Substitutions in a minibinder against a Klebsiella RpiR family regulator

The target was an RpiR family transcriptional regulator from Klebsiella pneumoniae, possibly just one of its domains. Its site spanned helices and loops, mixing aromatic and aliphatic side chains with small polar ones. All structures and binding effects described here were computed, not measured.

Target sequence: KGMTEKEVIEEIYKYIPYEECRKMAEVINNSRSVIILSNSFLFNIANVMRESISSSNRKVYLVERSNNELIKTILRKVDCVFILTLTGQWINSCQYINNVSEKSQLCLISGSVPAILKNKPIHTIELNNYPQMLYANYFSHKYLESIVFNIVQSVI

Starting binder, 68 residues: MTLEEARRYLKEMLESEGVYDVEFDPEKNTVTVIDKQEGKAYAATSSDRNVLAKASFVGNFSDFKQIN

Modelled complex:
Amino acid sequence: KGMTEKEVIEEIYKYIPYEECRKMAEVINNSRSVIILSNSFLFNIANVMRESISSSNRKVYLVERSNNELIKTILRKVDCVFILTLTGQWINSCQYINNVSEKSQLCLISGSVPAILKNKPIHTIELNNYPQMLYANYFSHKYLESIVFNIVQSVI
Amino acid sequence: MTLEEARRYLKEMLESEGVYDVEFDPEKNTVTVIDKQEGKAYAATSSDRNVLAKASFVGNFSDFKQIN
């Protein structure tokens, strides 16, 4: 399809999950510590998120998903675990995910909810719910940027 | 996005997940995605931007065929 940039942006905004973004922002607003877990492809988006939600009252760690020992330690200590990914498939093989504190809130942006997380209370944005719109024009990265923007806009 | 940019995007995105290897065969205009977690391989044309876009977005391999 030969969509213009304006048409792509208009399509993206039809599918921004505003209620889910607001709920995730509320979780972050109630957190004094957050870890953002990201794969390398999304690290620039994750870093903008980290910078946007960090404050004197909120410590935000950004860690790349393969840094297993650091992640295991931090996961036990944070109020919120925020996972930013596209397919989410790597999460199913991550041993450290079992170390998330029962007191922690878990937020996930992913294509689908990985099986290892199904039995946990989580806040999700499932990208597969909107596959036809999002992949026709190679804008998955821009859709994810837009979702993150709509979350951080509501963080104090 | 050019077709070559789409191929690069697909490879970079999927390989960053740590569970996929992506190989292109320019002679046959095919792409193969190897799922190392499941031990499965999937192949499709590398010349269709929509095929590449679906796979690169959320790992939607509906246009791919399992080859093993």

The binder's first helix placed Tyr9 and Met13 against target Phe41, and Glu17 beside the target loop around Thr87. Its second helix brought Phe57 and Val58 against target Leu127. Each trial modified the current lead, initially this design, and was compared with it.

In trial 1, V31I was predicted to boost binding. Neither valine nor the larger isoleucine made steady target contact from this spot in the binder's second strand. Binder Tyr9 gained packing against target Tyr138, so the effect may have been indirect. This variant became the current lead.

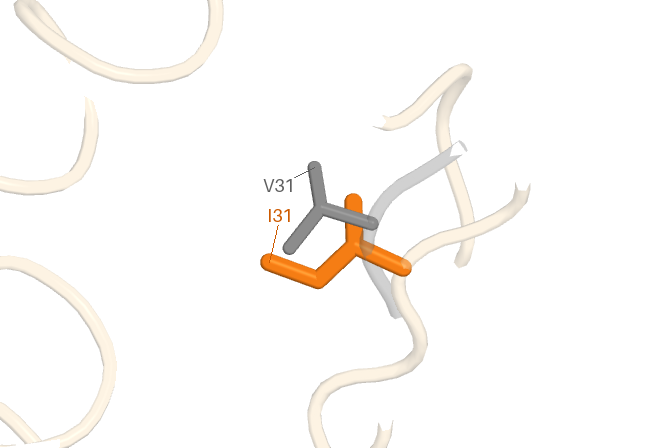
V31I, with no target residue near enough to draw; close-ups show old side chains in gray, new ones in orange and target residues in blue. Throughout, dashed lines are the polar contacts of just the one model drawn; some don't hold up in repeat predictions, and the text doesn't count them.

Trial 2 tested V51E/S56A, and computed binding went down. In the binder's second helix, Val51 had lacked steady target contact and Ser56 had only grazed target Ser140. The variant could not be docked with confidence, and neither substitution could be singled out.

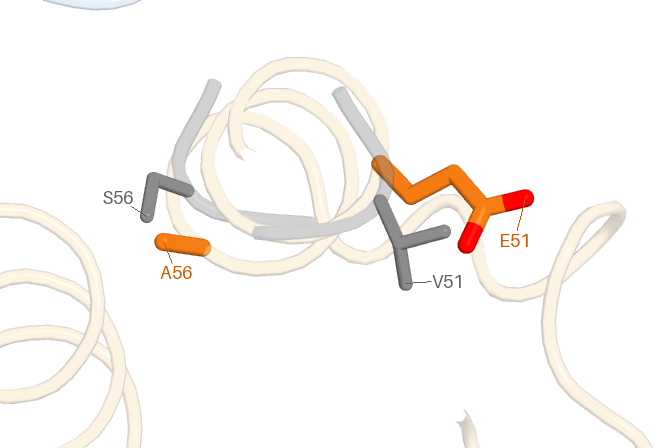
V51E/S56A, with no target residue within drawing distance.

A53L, in trial 3, was disfavored by the calculation. Binder Ala53, also in the second helix, had rested against target Tyr135. Leucine yielded no reliable placement, perhaps because it was too bulky for that spot.

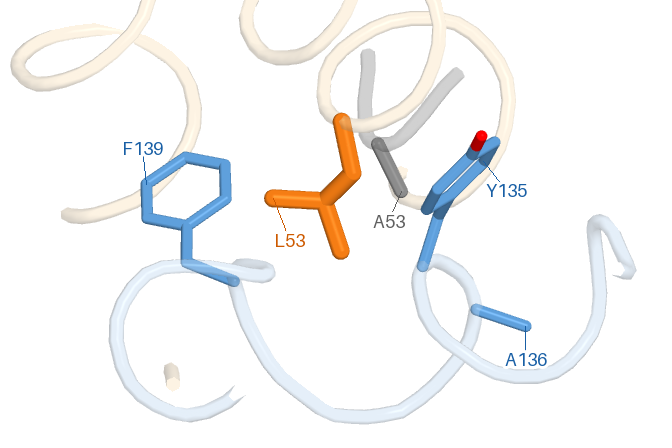
A53L beside target Tyr135, Ala136 and Phe139.

With Y9F/V58K in trial 4, predicted binding was greatly reduced. Binder Tyr9 had packed against target Phe41 and Tyr138 and hydrogen-bonded to Ser140 and His141. Binder Val58 had nestled among target Leu86, Gly111, Leu127 and Asn128. The pair removed a hydroxyl and added a charge, leaving no dependable model of the complex.

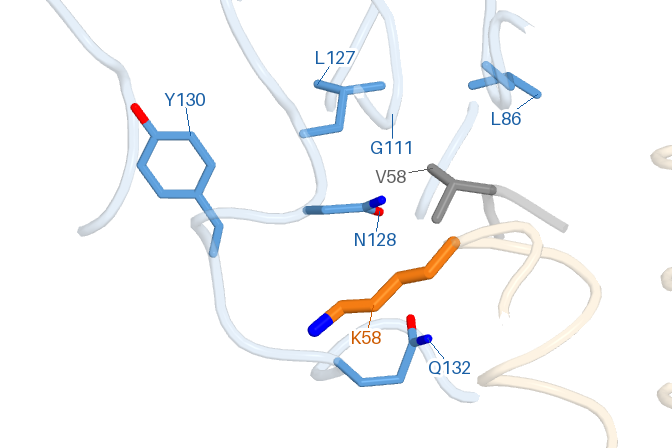
V58K among target Leu86, Gly111, Leu127 and Asn128.

Trial 5, Y9F/K36H, was predicted to be very harmful. Binder Lys36, in the second strand, had no lasting target contact, and the variant's position was uncertain. Y9F was common to this trial and the previous one, but had not been isolated.

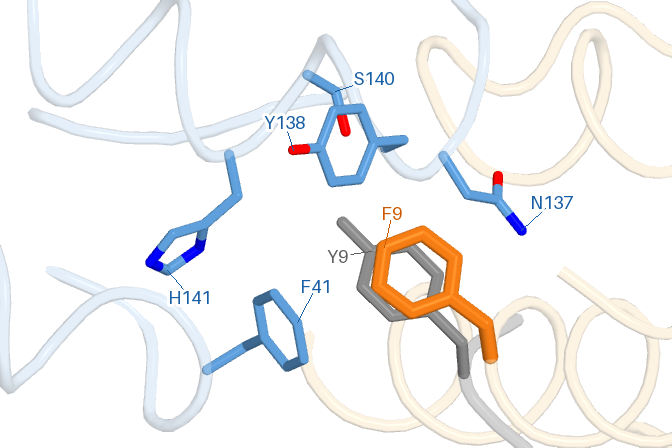
Y9F near target Phe41, Tyr138, Ser140 and His141.

Trial 6 took V58K alone, and computed binding fell sharply. No convincing complex emerged. Valine had suited the target's Leu86 and Leu127, whereas a long, charged lysine would probably pay heavily for shedding water there.

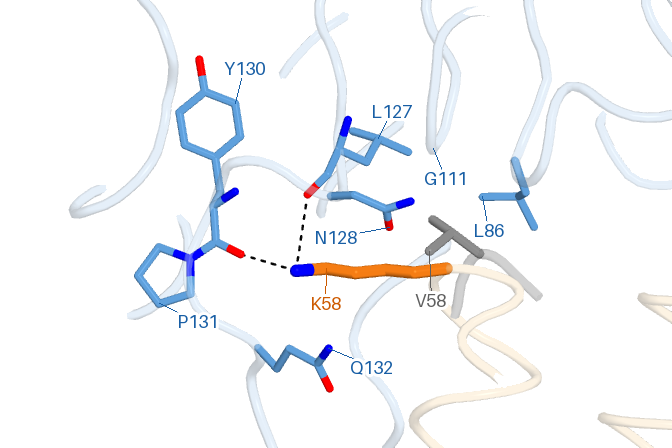
V58K with target Leu86, Gly111, Leu127 and Asn128.

Y9F by itself, in trial 7, was strongly disfavored by the calculation, again without a reliable placement. Phenylalanine keeps the ring and lacks only the hydroxyl. This suggested that aromatic packing was insufficient without the hydrogen bonds to target Ser140 and His141.

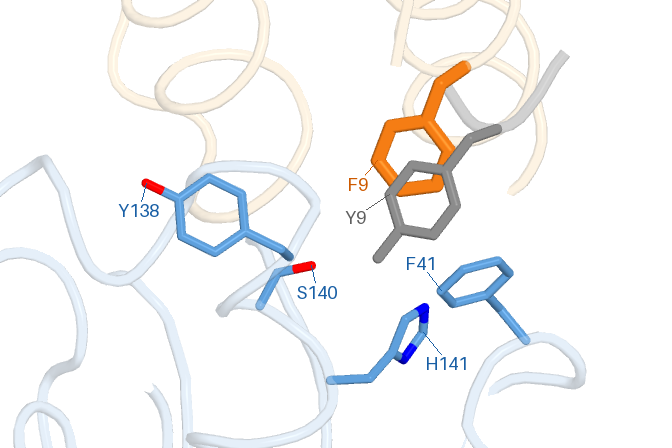
Y9F beside target Phe41, Tyr138, Ser140 and His141.

In trial 8, K36H alone was predicted to diminish binding greatly. The binder lost its well-defined position even though Lys36 had not steadily touched the target. The contacts did not explain this.

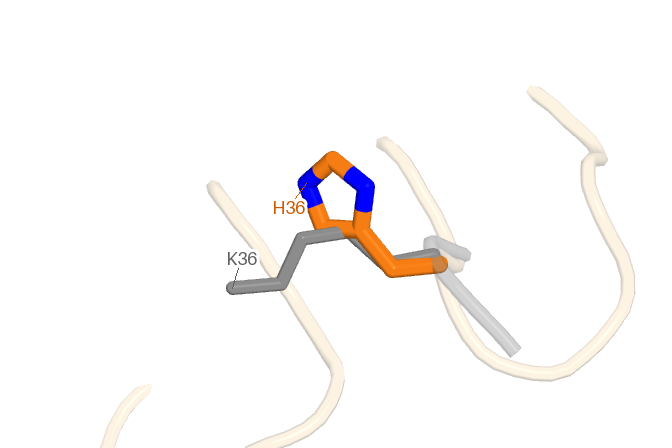
K36H laid onto the earlier design's pose, with no target residue close enough to show.

Trial 9 introduced E17D/F57I, and predicted binding was reduced. Binder Glu17 had hydrogen-bonded to target Asn39, Thr85, Thr87 and Trp90. The shorter aspartate kept the bonds to Asn39 and Thr87, lost those to Thr85 and Trp90, and added a backbone bond to Arg65. Binder Phe57 had packed against target Leu127, Tyr135, Ser140 and Tyr143, while isoleucine met only Leu134 and Ser140. Binder Tyr9 also lost its packing on target Tyr138. Reduced reach at either substituted position could have been responsible.

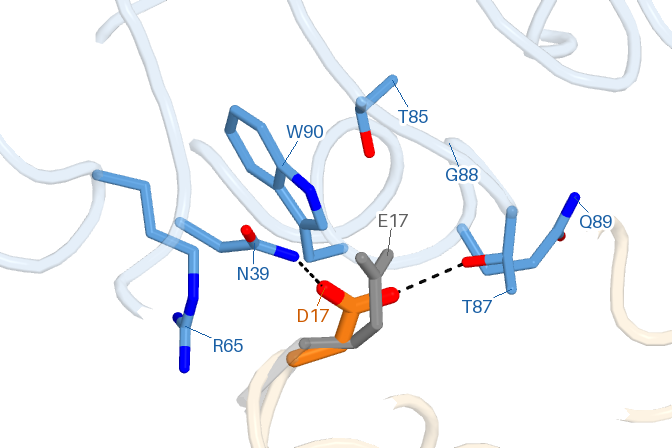
E17D near target Asn39, Arg65, Thr85, Thr87 and Trp90.

For D35Y in trial 10, computed binding went far down. Binder Asp35, in the second strand, had made no steady target contact, and the tyrosine variant found no trustworthy placement. The contacts offered no explanation.

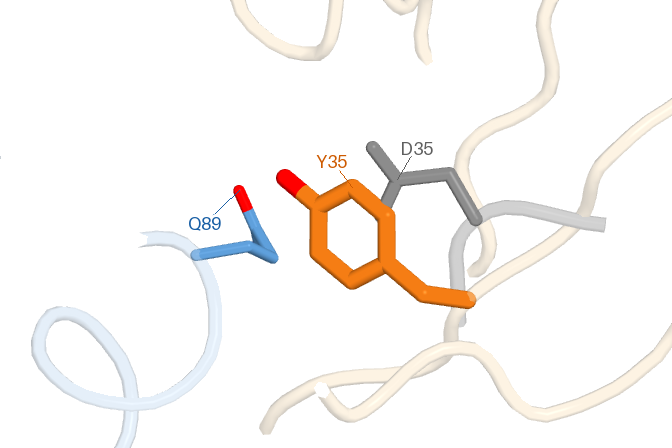
D35Y near target Gln89.

Y20R, in trial 11, was predicted to be very harmful. Binder Tyr20, in the first strand, had lain against target Gln89. With arginine the complex was poorly defined, possibly because a flexible, charged side chain could not replace the ring's flat packing surface.

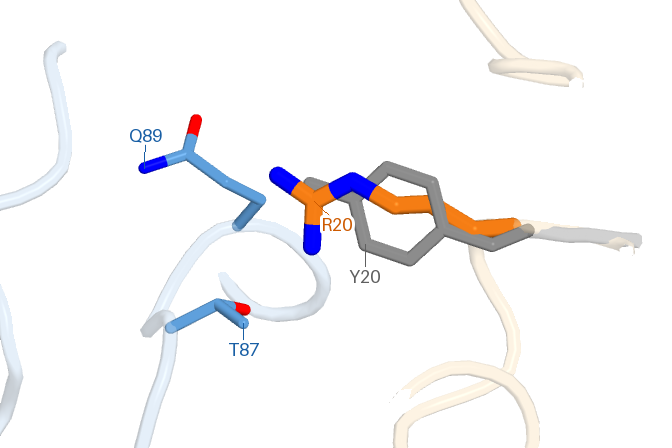
Y20R laid onto the earlier design's pose, beside target Thr87 and Gln89.

Trial 12 tested Y9W, which was predicted to diminish binding. Tryptophan packed against target Phe41 and His141 but lost the Tyr138 contact and the hydrogen bonds to Ser140 and His141. Binder Ala53 and Lys54 also came away from target Tyr135. As with phenylalanine, a ring without tyrosine's hydroxyl appeared inadequate.

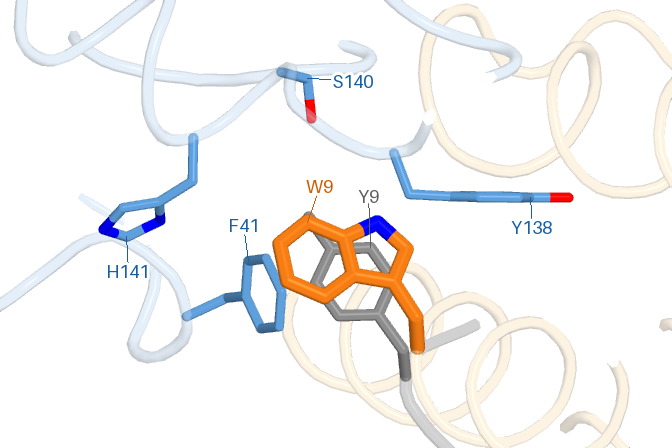
Y9W among target Phe41, Tyr138, Ser140 and His141.

E17L, in trial 13, was heavily disfavored by the calculation, and no dependable complex formed in the model. Leucine's side chain cannot make the hydrogen bonds that binder Glu17 had formed with target Asn39, Thr85, Thr87 and Trp90. This polar pocket seemed to need acceptors as well as bulk.

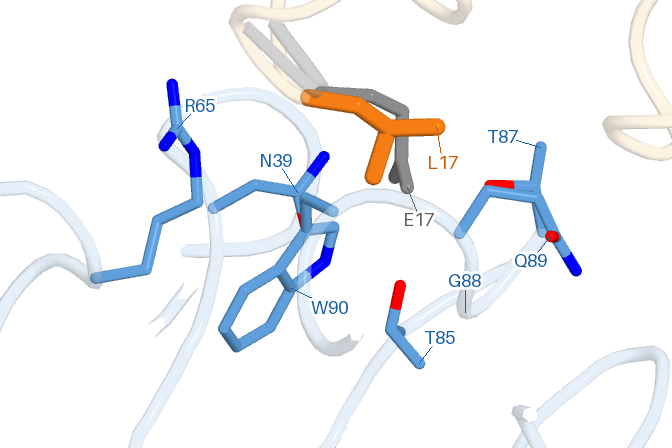
E17L laid onto the earlier design's pose, near target Asn39, Thr85, Thr87 and Trp90.

Trial 14 combined D35Y/S56A, and predicted binding was greatly improved. Binder Tyr35 packed against target Gln89, where aspartate had made no steady contact. Binder Ala56 packed against target Thr87, whereas serine had skimmed Ser140, suggesting that the binder had shifted. Binder Tyr9 gained packing on target Asn137 and a hydrogen bond to the Tyr138 backbone, and binder Met13 reached target Ala136. In exchange, binder Glu17 lost its bonds to target Asn39 and Thr85, and binder Gln37 its bond to the target Gln89 backbone.

D35Y alone had been strongly disfavored, and S56A had otherwise appeared only in a disfavored pair with V51E. The alanine may have allowed a fit that the tyrosine could exploit, but without a trial of S56A alone, credit could not be divided. This variant became the current lead.

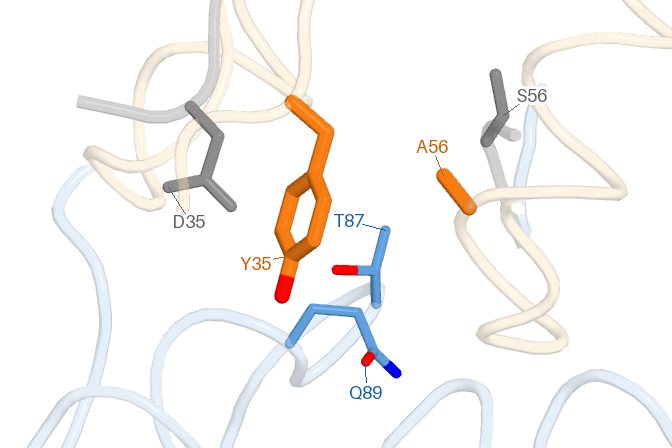
D35Y/S56A beside target Thr87 and Gln89, with the old binder laid onto the new pose.

With E17H/G18Y in trial 15, computed binding dropped steeply and the binder's position became uncertain. In the current lead, Glu17 hydrogen-bonded to the target backbone from Leu86 through Gln89 and to the Thr87 side chain. Binder Gly18, in the following loop, just brushed target Arg65. Histidine probably could not reproduce the carboxylate's network, though replacing a flexible glycine with tyrosine might also have strained the loop.

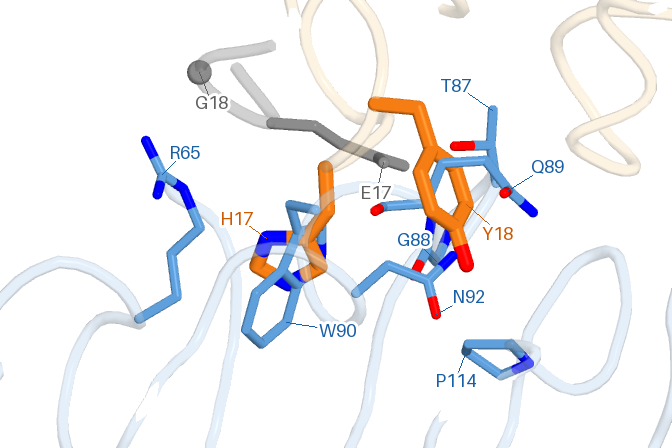
E17H/G18Y laid onto the earlier design's pose, near target Arg65, Thr87, Gln89 and Trp90.

L14S, in trial 16, was predicted to be very harmful and left no reliable placement. Binder Leu14 had only lightly touched target Thr87, which hardly explained so large an effect. A small polar serine may have weakened the packing that supported the binder's first helix.

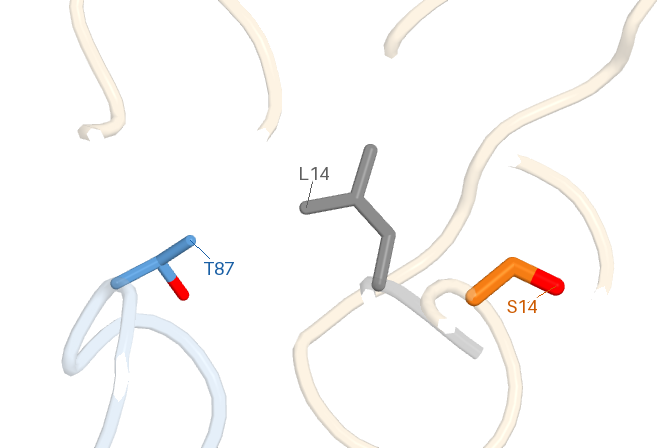
L14S beside target Thr87.

The best design overall came from trial 14 and carried V31I/D35Y/S56A. Its interface was modelled with confidence, and its predicted binding was far better than that of the starting design.

Final binder: MTLEEARRYLKEMLESEGVYDVEFDPEKNTITVIYKQEGKAYAATSSDRNVLAKAAFVGNFSDFKQIN

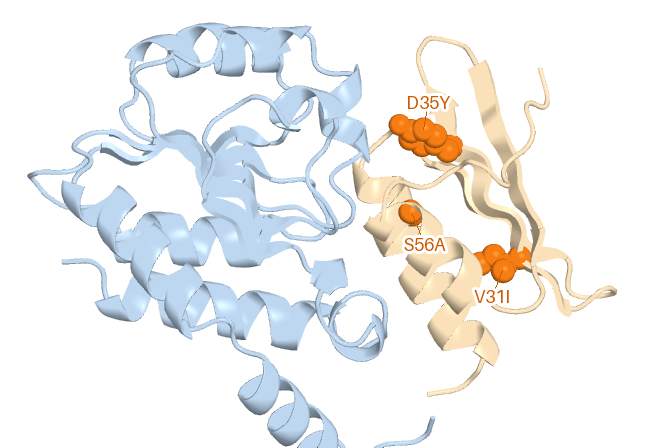
The whole final complex, with the target in pale blue, the binder in pale orange and side chains that differ from the start as orange spheres.

For this target, the predictions favored two anchors on the binder's first helix. One was tyrosine at position 9, packing against target Phe41 and Tyr138 and hydrogen-bonding to Ser140 and His141. The other was glutamate at 17, reaching into the target's Leu86 to Gln89 loop. Binder Tyr35 on target Gln89 and Ala56 on Thr87 were favored as a pair, with Ile31 helping away from the interface. The modelled interface also drew on an aromatic at binder position 20 against target Thr87, Phe57 against Leu86 and Tyr135, and a compact, nonpolar Val58 beside Asn128.

The calculations argued against other aromatics at binder position 9, leucine at 17 or 53, arginine at 20, lysine at 58, and tyrosine at 35 while Ser56 remained. They also favored keeping binder Leu14 and Lys36, despite how little either touched the target.